Side-chain replacements in a nanobody against ThiS

This site on ThiS, a bacterial sulfur carrier protein, mixes nonpolar side chains with acids and bases. A binder has to cover the greasy surface while finding partners for the charged groups it shields from water. Every structure and binding effect described here is a computational prediction, not a measurement.

Target sequence: MPAILLNGEPHELAPDAAERTITRLLDTLGLKPQQVAVERNREIVPRASYPETTLEDGDQLEIVTFVGGG

Starting nanobody: QVQLVESGGGVVQPGRSLRLSCAASGSSFIIIIMGWYRQAPGKQRELVASIRDTNGSINYADSVKGRFTISRDNSKNTMYLQMNSLKPEDTAVYYCYARAIIIISDDEFKSYDYWGQGTQVTVSS

The predicted pose of the binder on its target:
């Protein structure tokens, strides 16, 4: 099973690549894209890229929730 | 952008305590991780302690477990390192470290590593 580090903790992902997008992960966590910033492997992922960014085994992901935007 | 300012270093005898502070300042930033690194003469910089703001988890180097305590005061955007039972091998320059997200606009963010200038800790009789 693919697994990432999510905010420093192991997090298992679905084997199907279509289910491993950042959009799908946020849905699973109950988070809205406009309420977060996502850093993947020390690089910010633009929000427009969330639906097509597929997470891979060993990725290091930081999700930061904030009250901003509007 | 973020500026980190350390304080609290000094010269102390073995067995005594010191408390280091690091204040983070700037505009439009969110901390992901803060931590302390140290570098002794002739050695590589090493992690001492870190705290992950995204979930609150704390990590310590084995050499300081049980003696050092890292903490945050979010109201002042400040990190502390309480150093008890100091030993001569703790002698080093201690650096504040942070990884932060900089908010450029509603849709644009960047992340960076930031370092303080360091504060000297000397443990000697």
């Amino acid at each position: 099973m693919p697994a990432i580090l999510l905010n420093g903790e192991p997090h298992e992902l679905a084997p199907d690549a279509a289910e491993r997008t950042i959009t799908r992960l946020l849905d699973t966590l109950g988070l809205k894209p406009q309420q977060v910033a996502v850093e993947r492997n020390r690089e910010i992922v633009p929000r427009a890229s969330y639906p097509e960014t597929t997470l891979e085994d060993g990725d290091q992901l930081e999700i930061v929730t904030f009250v901003g935007g509007g | 952008q973020v500026q980190l300012v350390e304080s609290g270093g000094g010269v102390v005898q073995p067995g005594r305590s010191l408390r280091l502070s690091c204040a983070a300042s700037g505009s439009s930033f969110i901390i992901i991780i803060m931590g302390w690194y140290r570098q002794a003469p002739g050695k590589q910089r090493e992690l001492v302690a870190s705290i992950r703001d995204t979930n609150g988890s704390i990590n310590y180097a084995d050499s300081v477990k049980g003696r050092f305590t890292i903490s945050r005061d979010n109201s002042k955007n400040t990190m502390y390192l309480q150093m008890n039972s100091l030993k001569p091998e703790d002698t080093a320059v201690y650096y504040c470290y942070a990884r932060a997200i900089i908010i450029i606009s509603d849709d644009e963010f960047k992340s960076y590593d930031y370092w303080g200038q360091g504060t000297q800790v000397t443990v000697s009789s």

Numbering is sequential along each chain and follows no antibody scheme. Replacements are always in the nanobody, and each variant is compared with the parent sequence, the best design up to that point.

Variant 1. Asp53Leu + Ser111Pro + Tyr112Ser. Ser111, in CDR3, hydrogen-bonds to target Glu39 and rests against target Ile44, while Asp53 and Tyr112 make no lasting contact. Predicted affinity decreases sharply, and no reliable pose emerges. Proline lacks serine's hydroxyl and constrains the backbone, which may contribute, but the other two replacements could also alter loop shape.

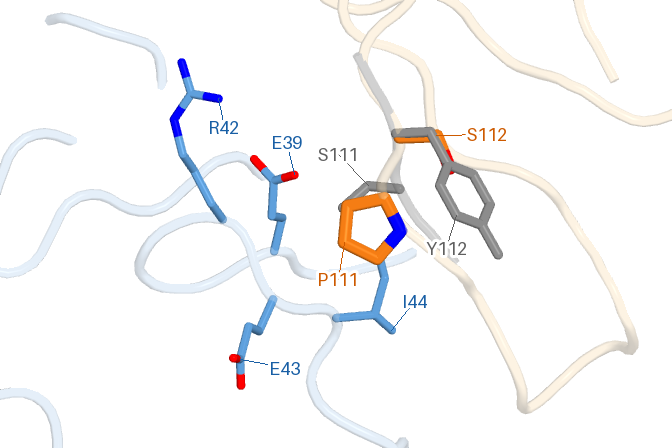
Ser111Pro and Tyr112Ser laid onto the parent pose near target Glu39, Arg42, Glu43 and Ile44, with old side chains gray, new ones orange and target residues blue. Here and below, any dashes link polar atoms that lie close in one sampled model; the description keeps to bonds found in a majority of the models.

Variant 2. Asp53Ile + Asp106Glu. Asp53, in CDR2, has no steady partner, and Asp106, in CDR3, hydrogen-bonds through its backbone to target Arg47. This variant is expected to be a weaker binder. Ile53 finds no partner either, and Glu106 keeps the backbone bond, so the contacts do not explain the decline.

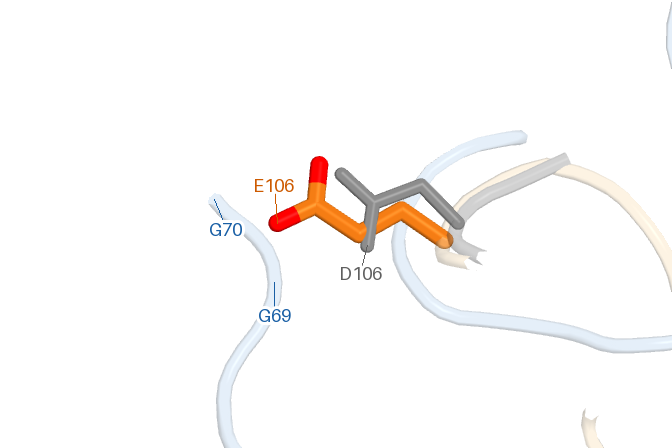
Asp106Glu with target Gly69 and Gly70.

Variant 3. Asp106Glu + Ser111Pro. Asp106 supplies the backbone bond to target Arg47, and Ser111 touches target Glu39 and Ile44. Predicted affinity decreases. Glu106 again preserves its bond, while Pro111 stays against Ile44 but loses the hydrogen bond to Glu39. That loss is a plausible cause, although Glu106 also appears in the previous variant and may share the cost.

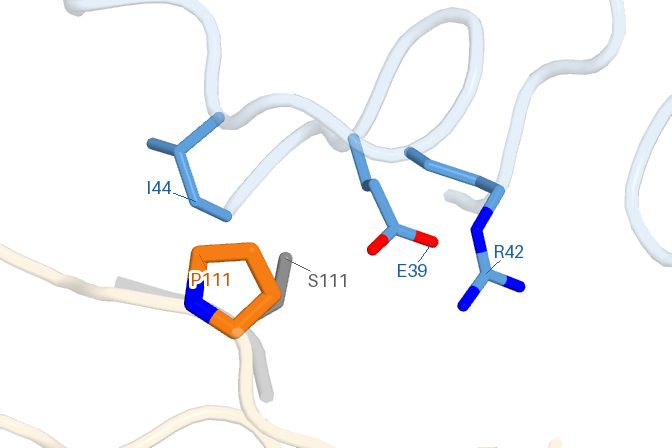
Ser111Pro with target Glu39, Arg42 and Ile44.

Variant 4. Ile101Phe + Asp107Tyr. In CDR3, Ile101 lies against target Ile44 and Val64, and Asp107 forms a salt bridge with target Arg47. The result is expected to be a much weaker binder, and the model cannot place it with confidence. Two aromatic rings may be more than this stretch of interface can accommodate, though neither is tested alone.

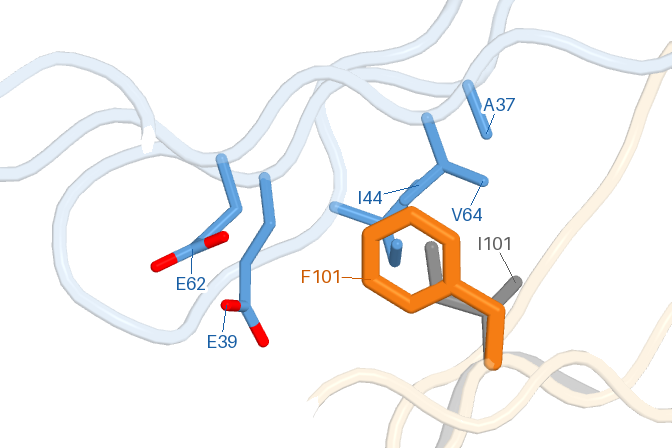
Ile101Phe with target Ala37, Glu39, Ile44, Glu62 and Val64.

Variant 5. Ile32Thr + Tyr97Gly + Ser111Asp. Ile32, in CDR1, leans on target Glu62, Tyr97 grazes target Arg42, and Ser111 bonds to target Glu39. There is a large decrease in predicted affinity, with no dependable pose. Asp111 would put a negative charge beside the Glu39 carboxylate, so repulsion is one likely factor. Glycine may also loosen the base of CDR3.

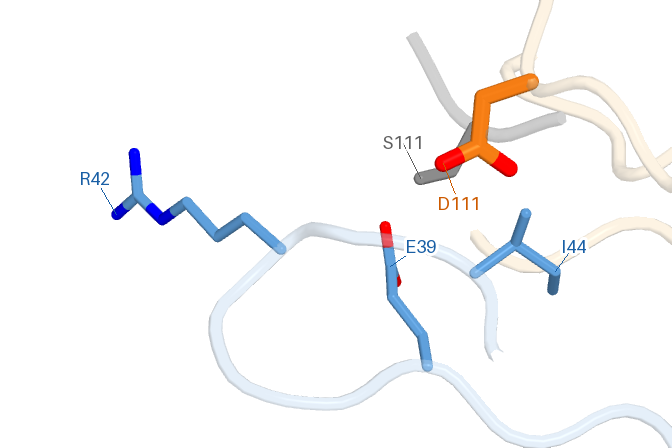
Ser111Asp with target Glu39, Arg42 and Ile44.

Variant 6. Arg52Tyr + Tyr97Thr. Arg52, in CDR2, lies across target Asn7, Gly8 and Glu62, with a hydrogen bond to the Asn7 backbone and a salt bridge to Glu62. Tyr97 only brushes target Arg42. Predicted affinity increases, and this becomes the parent sequence. Tyr52 covers the same residues and hydrogen-bonds to Glu62, while Thr97 makes no steady contact. Nanobody Ser57 gains a bond to target Glu9 and Ile101 reaches target Ala37, whereas Thr54 loses its bond to Glu62 and Phe109 its contact with target Arg47. The rigid ring probably covers this loop well while its hydroxyl satisfies the acid, though Tyr52 is not isolated.

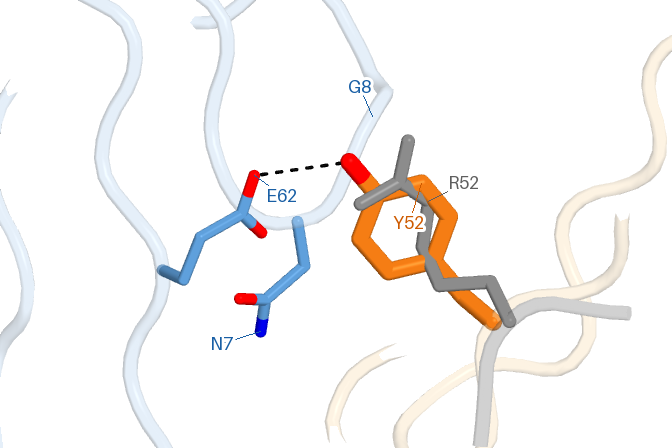
Arg52Tyr with target Asn7, Gly8 and Glu62.

Variant 7. Ser57Asn + Phe109Ile + Ser111Thr. Ser57 bonds to target Glu9, Phe109 sits among target Ala37, Ile44 and Phe66, and Ser111 bonds to target Glu39. Although each replacement keeps the general character of the old residue, a much weaker binder is expected. No pose is trustworthy. Isoleucine may fill the nonpolar patch less well than a flat ring, and threonine's extra methyl could crowd position 111.

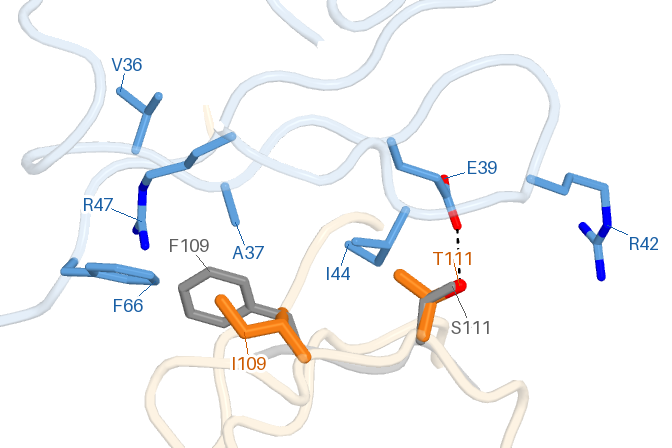
Phe109Ile and Ser111Thr with target Val36, Ala37, Glu39, Arg42, Ile44, Arg47 and Phe66.

Variant 8. Thr54Leu + Thr97Tyr + Arg99His. Thr54 touches target Asn7, and Thr97 has no steady partner. Arg99, in CDR3, forms a salt bridge with target Glu39 but also sits close to the like charge of target Arg42. The variant is expected to be a stronger binder, and all three replacements are carried forward. Leu54 extends from Asn7 to target Glu62 and Val64, the restored Tyr97 hydrogen-bonds to Arg42, and His99 lies against Glu39 and Arg42, bonding to the former. Tyr52 gains a bond to the target Gly8 backbone, and Asn55 trades the Asn7 backbone for target Glu9. The Ser57 bond to Glu9 and the Ile101 contact with target Ala37 disappear. Wider nonpolar coverage and relief of repulsion by a mostly neutral histidine could both help.

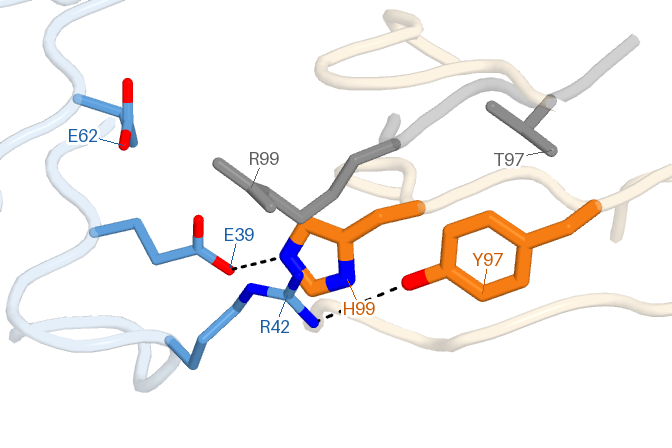
Arg99His and Thr97Tyr with target Glu39, Arg42 and Glu62.

Variant 9. Tyr52Leu + Leu54Phe + Asp106Asn. Tyr52 bonds to target Glu62 and the Gly8 backbone, Leu54 covers target Asn7, Glu62 and Val64, and the Asp106 backbone bonds to target Arg47. Predicted affinity decreases steeply, and the binding position is uncertain. A leucine side chain cannot make tyrosine's hydrogen bonds, and Phe54 may be too bulky. The part played by Asn106 is unclear.

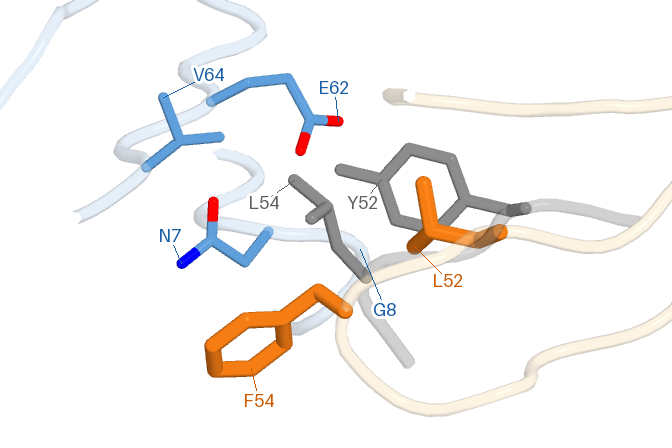
Tyr52Leu and Leu54Phe with target Asn7, Gly8, Glu62 and Val64.

Variant 10. Ile32Val + Leu54Ile. Both old residues touch target Glu62, and Leu54 also reaches target Asn7 and Val64. These modest changes give what is expected to be a far weaker binder. Val32 still meets Glu62, but Ile54 retains only Asn7. Tyr52 loses its bond to target Gly8, Asn55 switches from target Glu9 back to the Asn7 backbone, and Ile101 picks up target Ala37 and Val64. Isoleucine branches nearer the backbone than leucine, as threonine does, which may explain its shorter reach. A contribution from Val32 cannot be excluded.

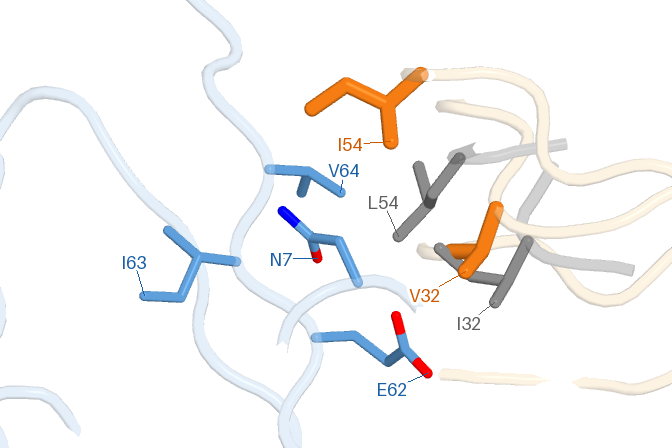
Leu54Ile and Ile32Val with target Asn7, Glu62, Ile63 and Val64.

Variant 11. Tyr52Asn + Phe109Tyr. Tyr52 spans target Asn7, Gly8 and Glu62, and Phe109 nestles against target Ala37, Ile44 and Phe66. A large decrease in predicted affinity follows, without a credible pose. Asparagine can hydrogen-bond but is probably too short to stand in for tyrosine, while Tyr109 may push a hydroxyl into nonpolar surroundings.

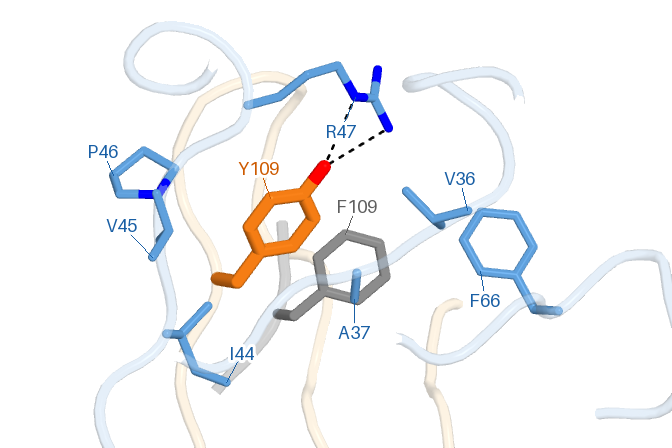
Phe109Tyr with target Val36, Ala37, Ile44, Val45, Pro46, Arg47 and Phe66.

Variant 12. Leu54Ser + His99Trp + Lys110Trp. Leu54 contacts target Asn7, Glu62 and Val64, His99 sits against target Glu39 and Arg42, and Lys110 just grazes target Ile44. This combination is expected to bind much more weakly, and its placement is unresolved. Serine would give up leucine's nonpolar surface, and tryptophan may not fit the space histidine occupies.

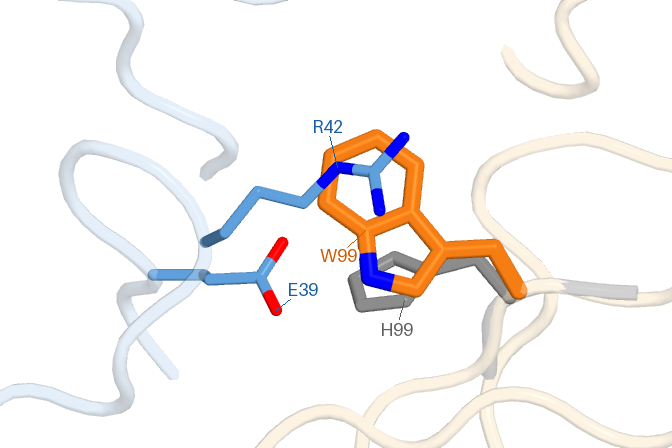
His99Trp laid onto the parent pose near target Glu39 and Arg42.

Variant 13. Leu54Thr + His99Arg + Ser111Pro. Leu54 reaches target Glu62 and Val64, while His99 and Ser111 both hydrogen-bond to target Glu39. Predicted affinity decreases greatly, and no convincing pose is found. Restoring Thr54 and Arg99 presumably undoes gains from variant 8, and proline removes the hydroxyl at 111. Each of these residues appears in an earlier modelled complex, so their costs may be adding up.

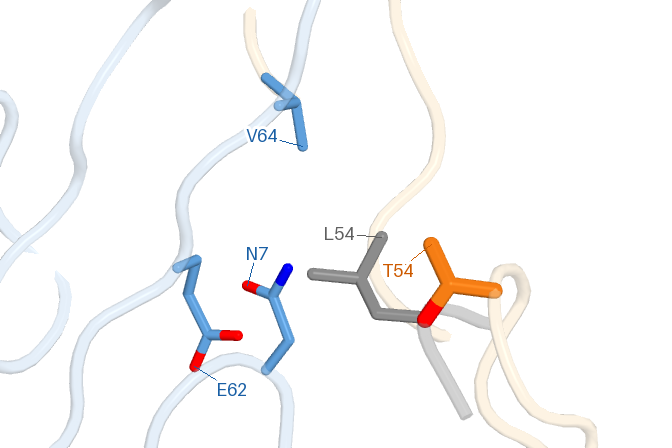
Leu54Thr laid onto the parent pose near target Asn7, Glu62 and Val64.

Variant 14. Phe109Leu + Ser111Phe. Both old residues touch target Ile44, with Phe109 also meeting target Ala37 and Phe66, and Ser111 bonding to target Glu39. The expected result is a far weaker binder with no settled pose. Moving the ring along the loop probably underfills the nonpolar patch while crowding Glu39 with a group that cannot bond to it.

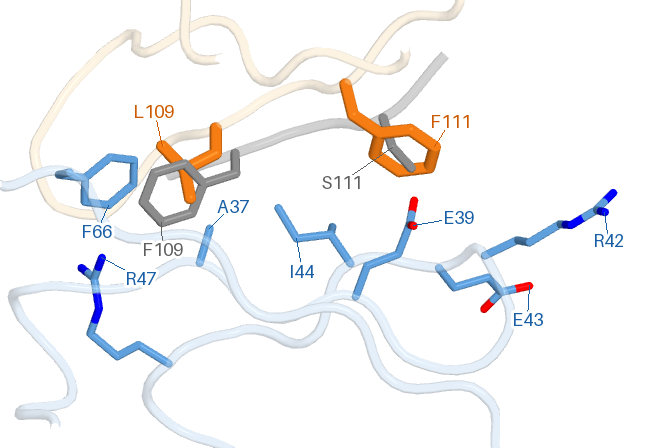
Phe109Leu and Ser111Phe with target Ala37, Glu39, Arg42, Glu43, Ile44, Arg47 and Phe66.

Variant 15. Tyr52Leu + His99Thr + Lys110Tyr. Tyr52 bonds to target Gly8 and Glu62, His99 bonds to target Glu39, and Lys110 hardly meets target Ile44. Predicted affinity decreases by a wide margin, leaving the pose in doubt. Leucine offers no hydroxyl and threonine may fall short of Glu39, so two polar contacts could be lost together.

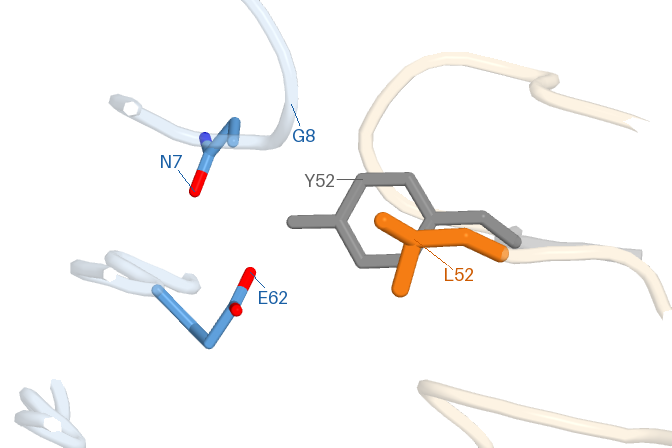
Tyr52Leu laid onto the parent pose near target Asn7, Gly8 and Glu62.

Variant 16. Ile103Met + Asp107Asn. In CDR3, Ile103 rests on target Phe66, and Asp107 now only skims target Arg47. Predicted affinity increases, and both replacements enter the parent sequence. Met103 keeps the Phe66 contact, and Asn107 hydrogen-bonds to Arg47. Nanobody Ile101 also gains Phe66, and Phe109 regains Arg47. Flexible methionine may let the loop settle more closely, and with the salt bridge already gone, a neutral amide appears to sacrifice little. Their separate effects are unknown.

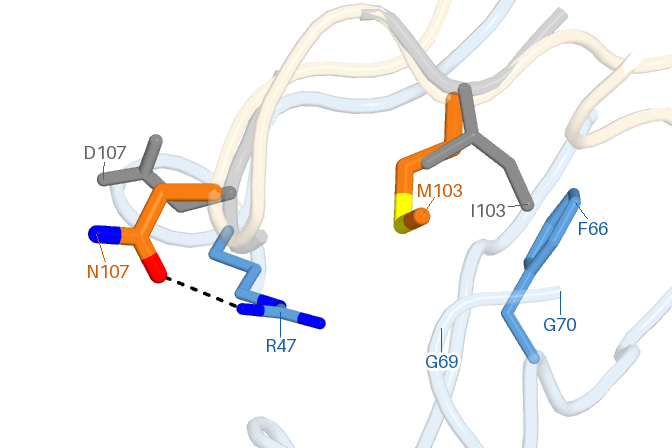
Ile103Met and Asp107Asn with target Arg47, Phe66, Gly69 and Gly70.

Variant 17. Tyr52Leu + Lys110Trp. Tyr52 covers target Asn7 and bonds to target Gly8 and Glu62, whereas Lys110 makes only glancing contact with target Ile44. A much weaker binder is expected, and the model offers no reliable pose. Every variant carrying Leu52 fares this way, which suggests that the ring and hydroxyl matter, but Trp110 also appears in variant 12 and could contribute.

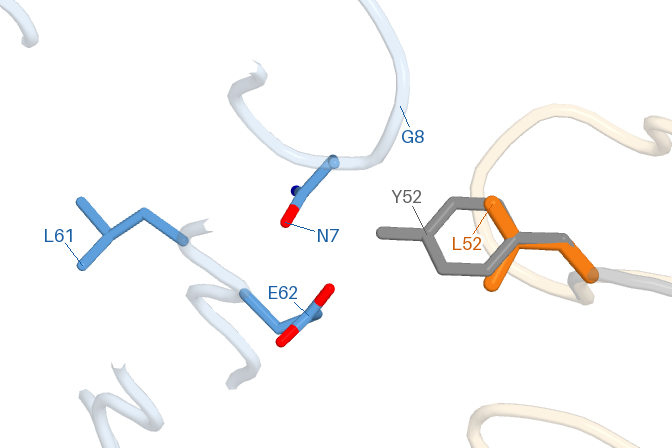
Tyr52Leu laid onto the parent pose near target Asn7, Gly8, Leu61 and Glu62.

The best design is variant 16, which differs from the start by Arg52Tyr + Thr54Leu + Arg99His + Ile103Met + Asp107Asn. It is expected to be a much stronger binder than the starting nanobody, and its interface is modelled with confidence.

Final nanobody: QVQLVESGGGVVQPGRSLRLSCAASGSSFIIIIMGWYRQAPGKQRELVASIYDLNGSINYADSVKGRFTISRDNSKNTMYLQMNSLKPEDTAVYYCYAHAIIMISDNEFKSYDYWGQGTQVTVSS

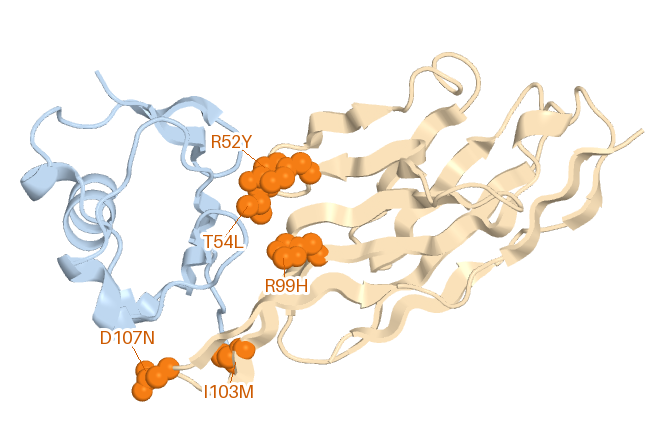
The whole final complex, with the target pale blue, the nanobody pale orange and the side chains that differ from the start as orange spheres.

Because replacements come in groups, the preferences at single positions are inferences. Around target Asn7, Gly8, Glu9 and Glu62, the predictions favor a ring that can hydrogen-bond at nanobody position 52 (tyrosine), leucine at 54 to reach across to target Val64, and a polar Asn55. On the nonpolar surface of target Ala37, Ile44, Val64 and Phe66, they favor Phe109 supported by aliphatic Ile30, Ile101 and Met103.

At target Glu39 and Arg42, the favored partners are largely neutral hydrogen bonders: His99, which bonds to both in the final model, a small Ser111 and Tyr97. Nanobody Asp113 supplies a salt bridge to Arg42. Target Arg47 is met by Asn107 and the backbone of Asp106.

The predictions disfavor designs that put like charges together, remove the hydroxyl at 52 or 111, or bring large rings into 54, 99, 101 or 111. Even near matches, such as isoleucine at 54 or tyrosine at 109, accompany large predicted losses, so shape appears to matter as much as chemical class.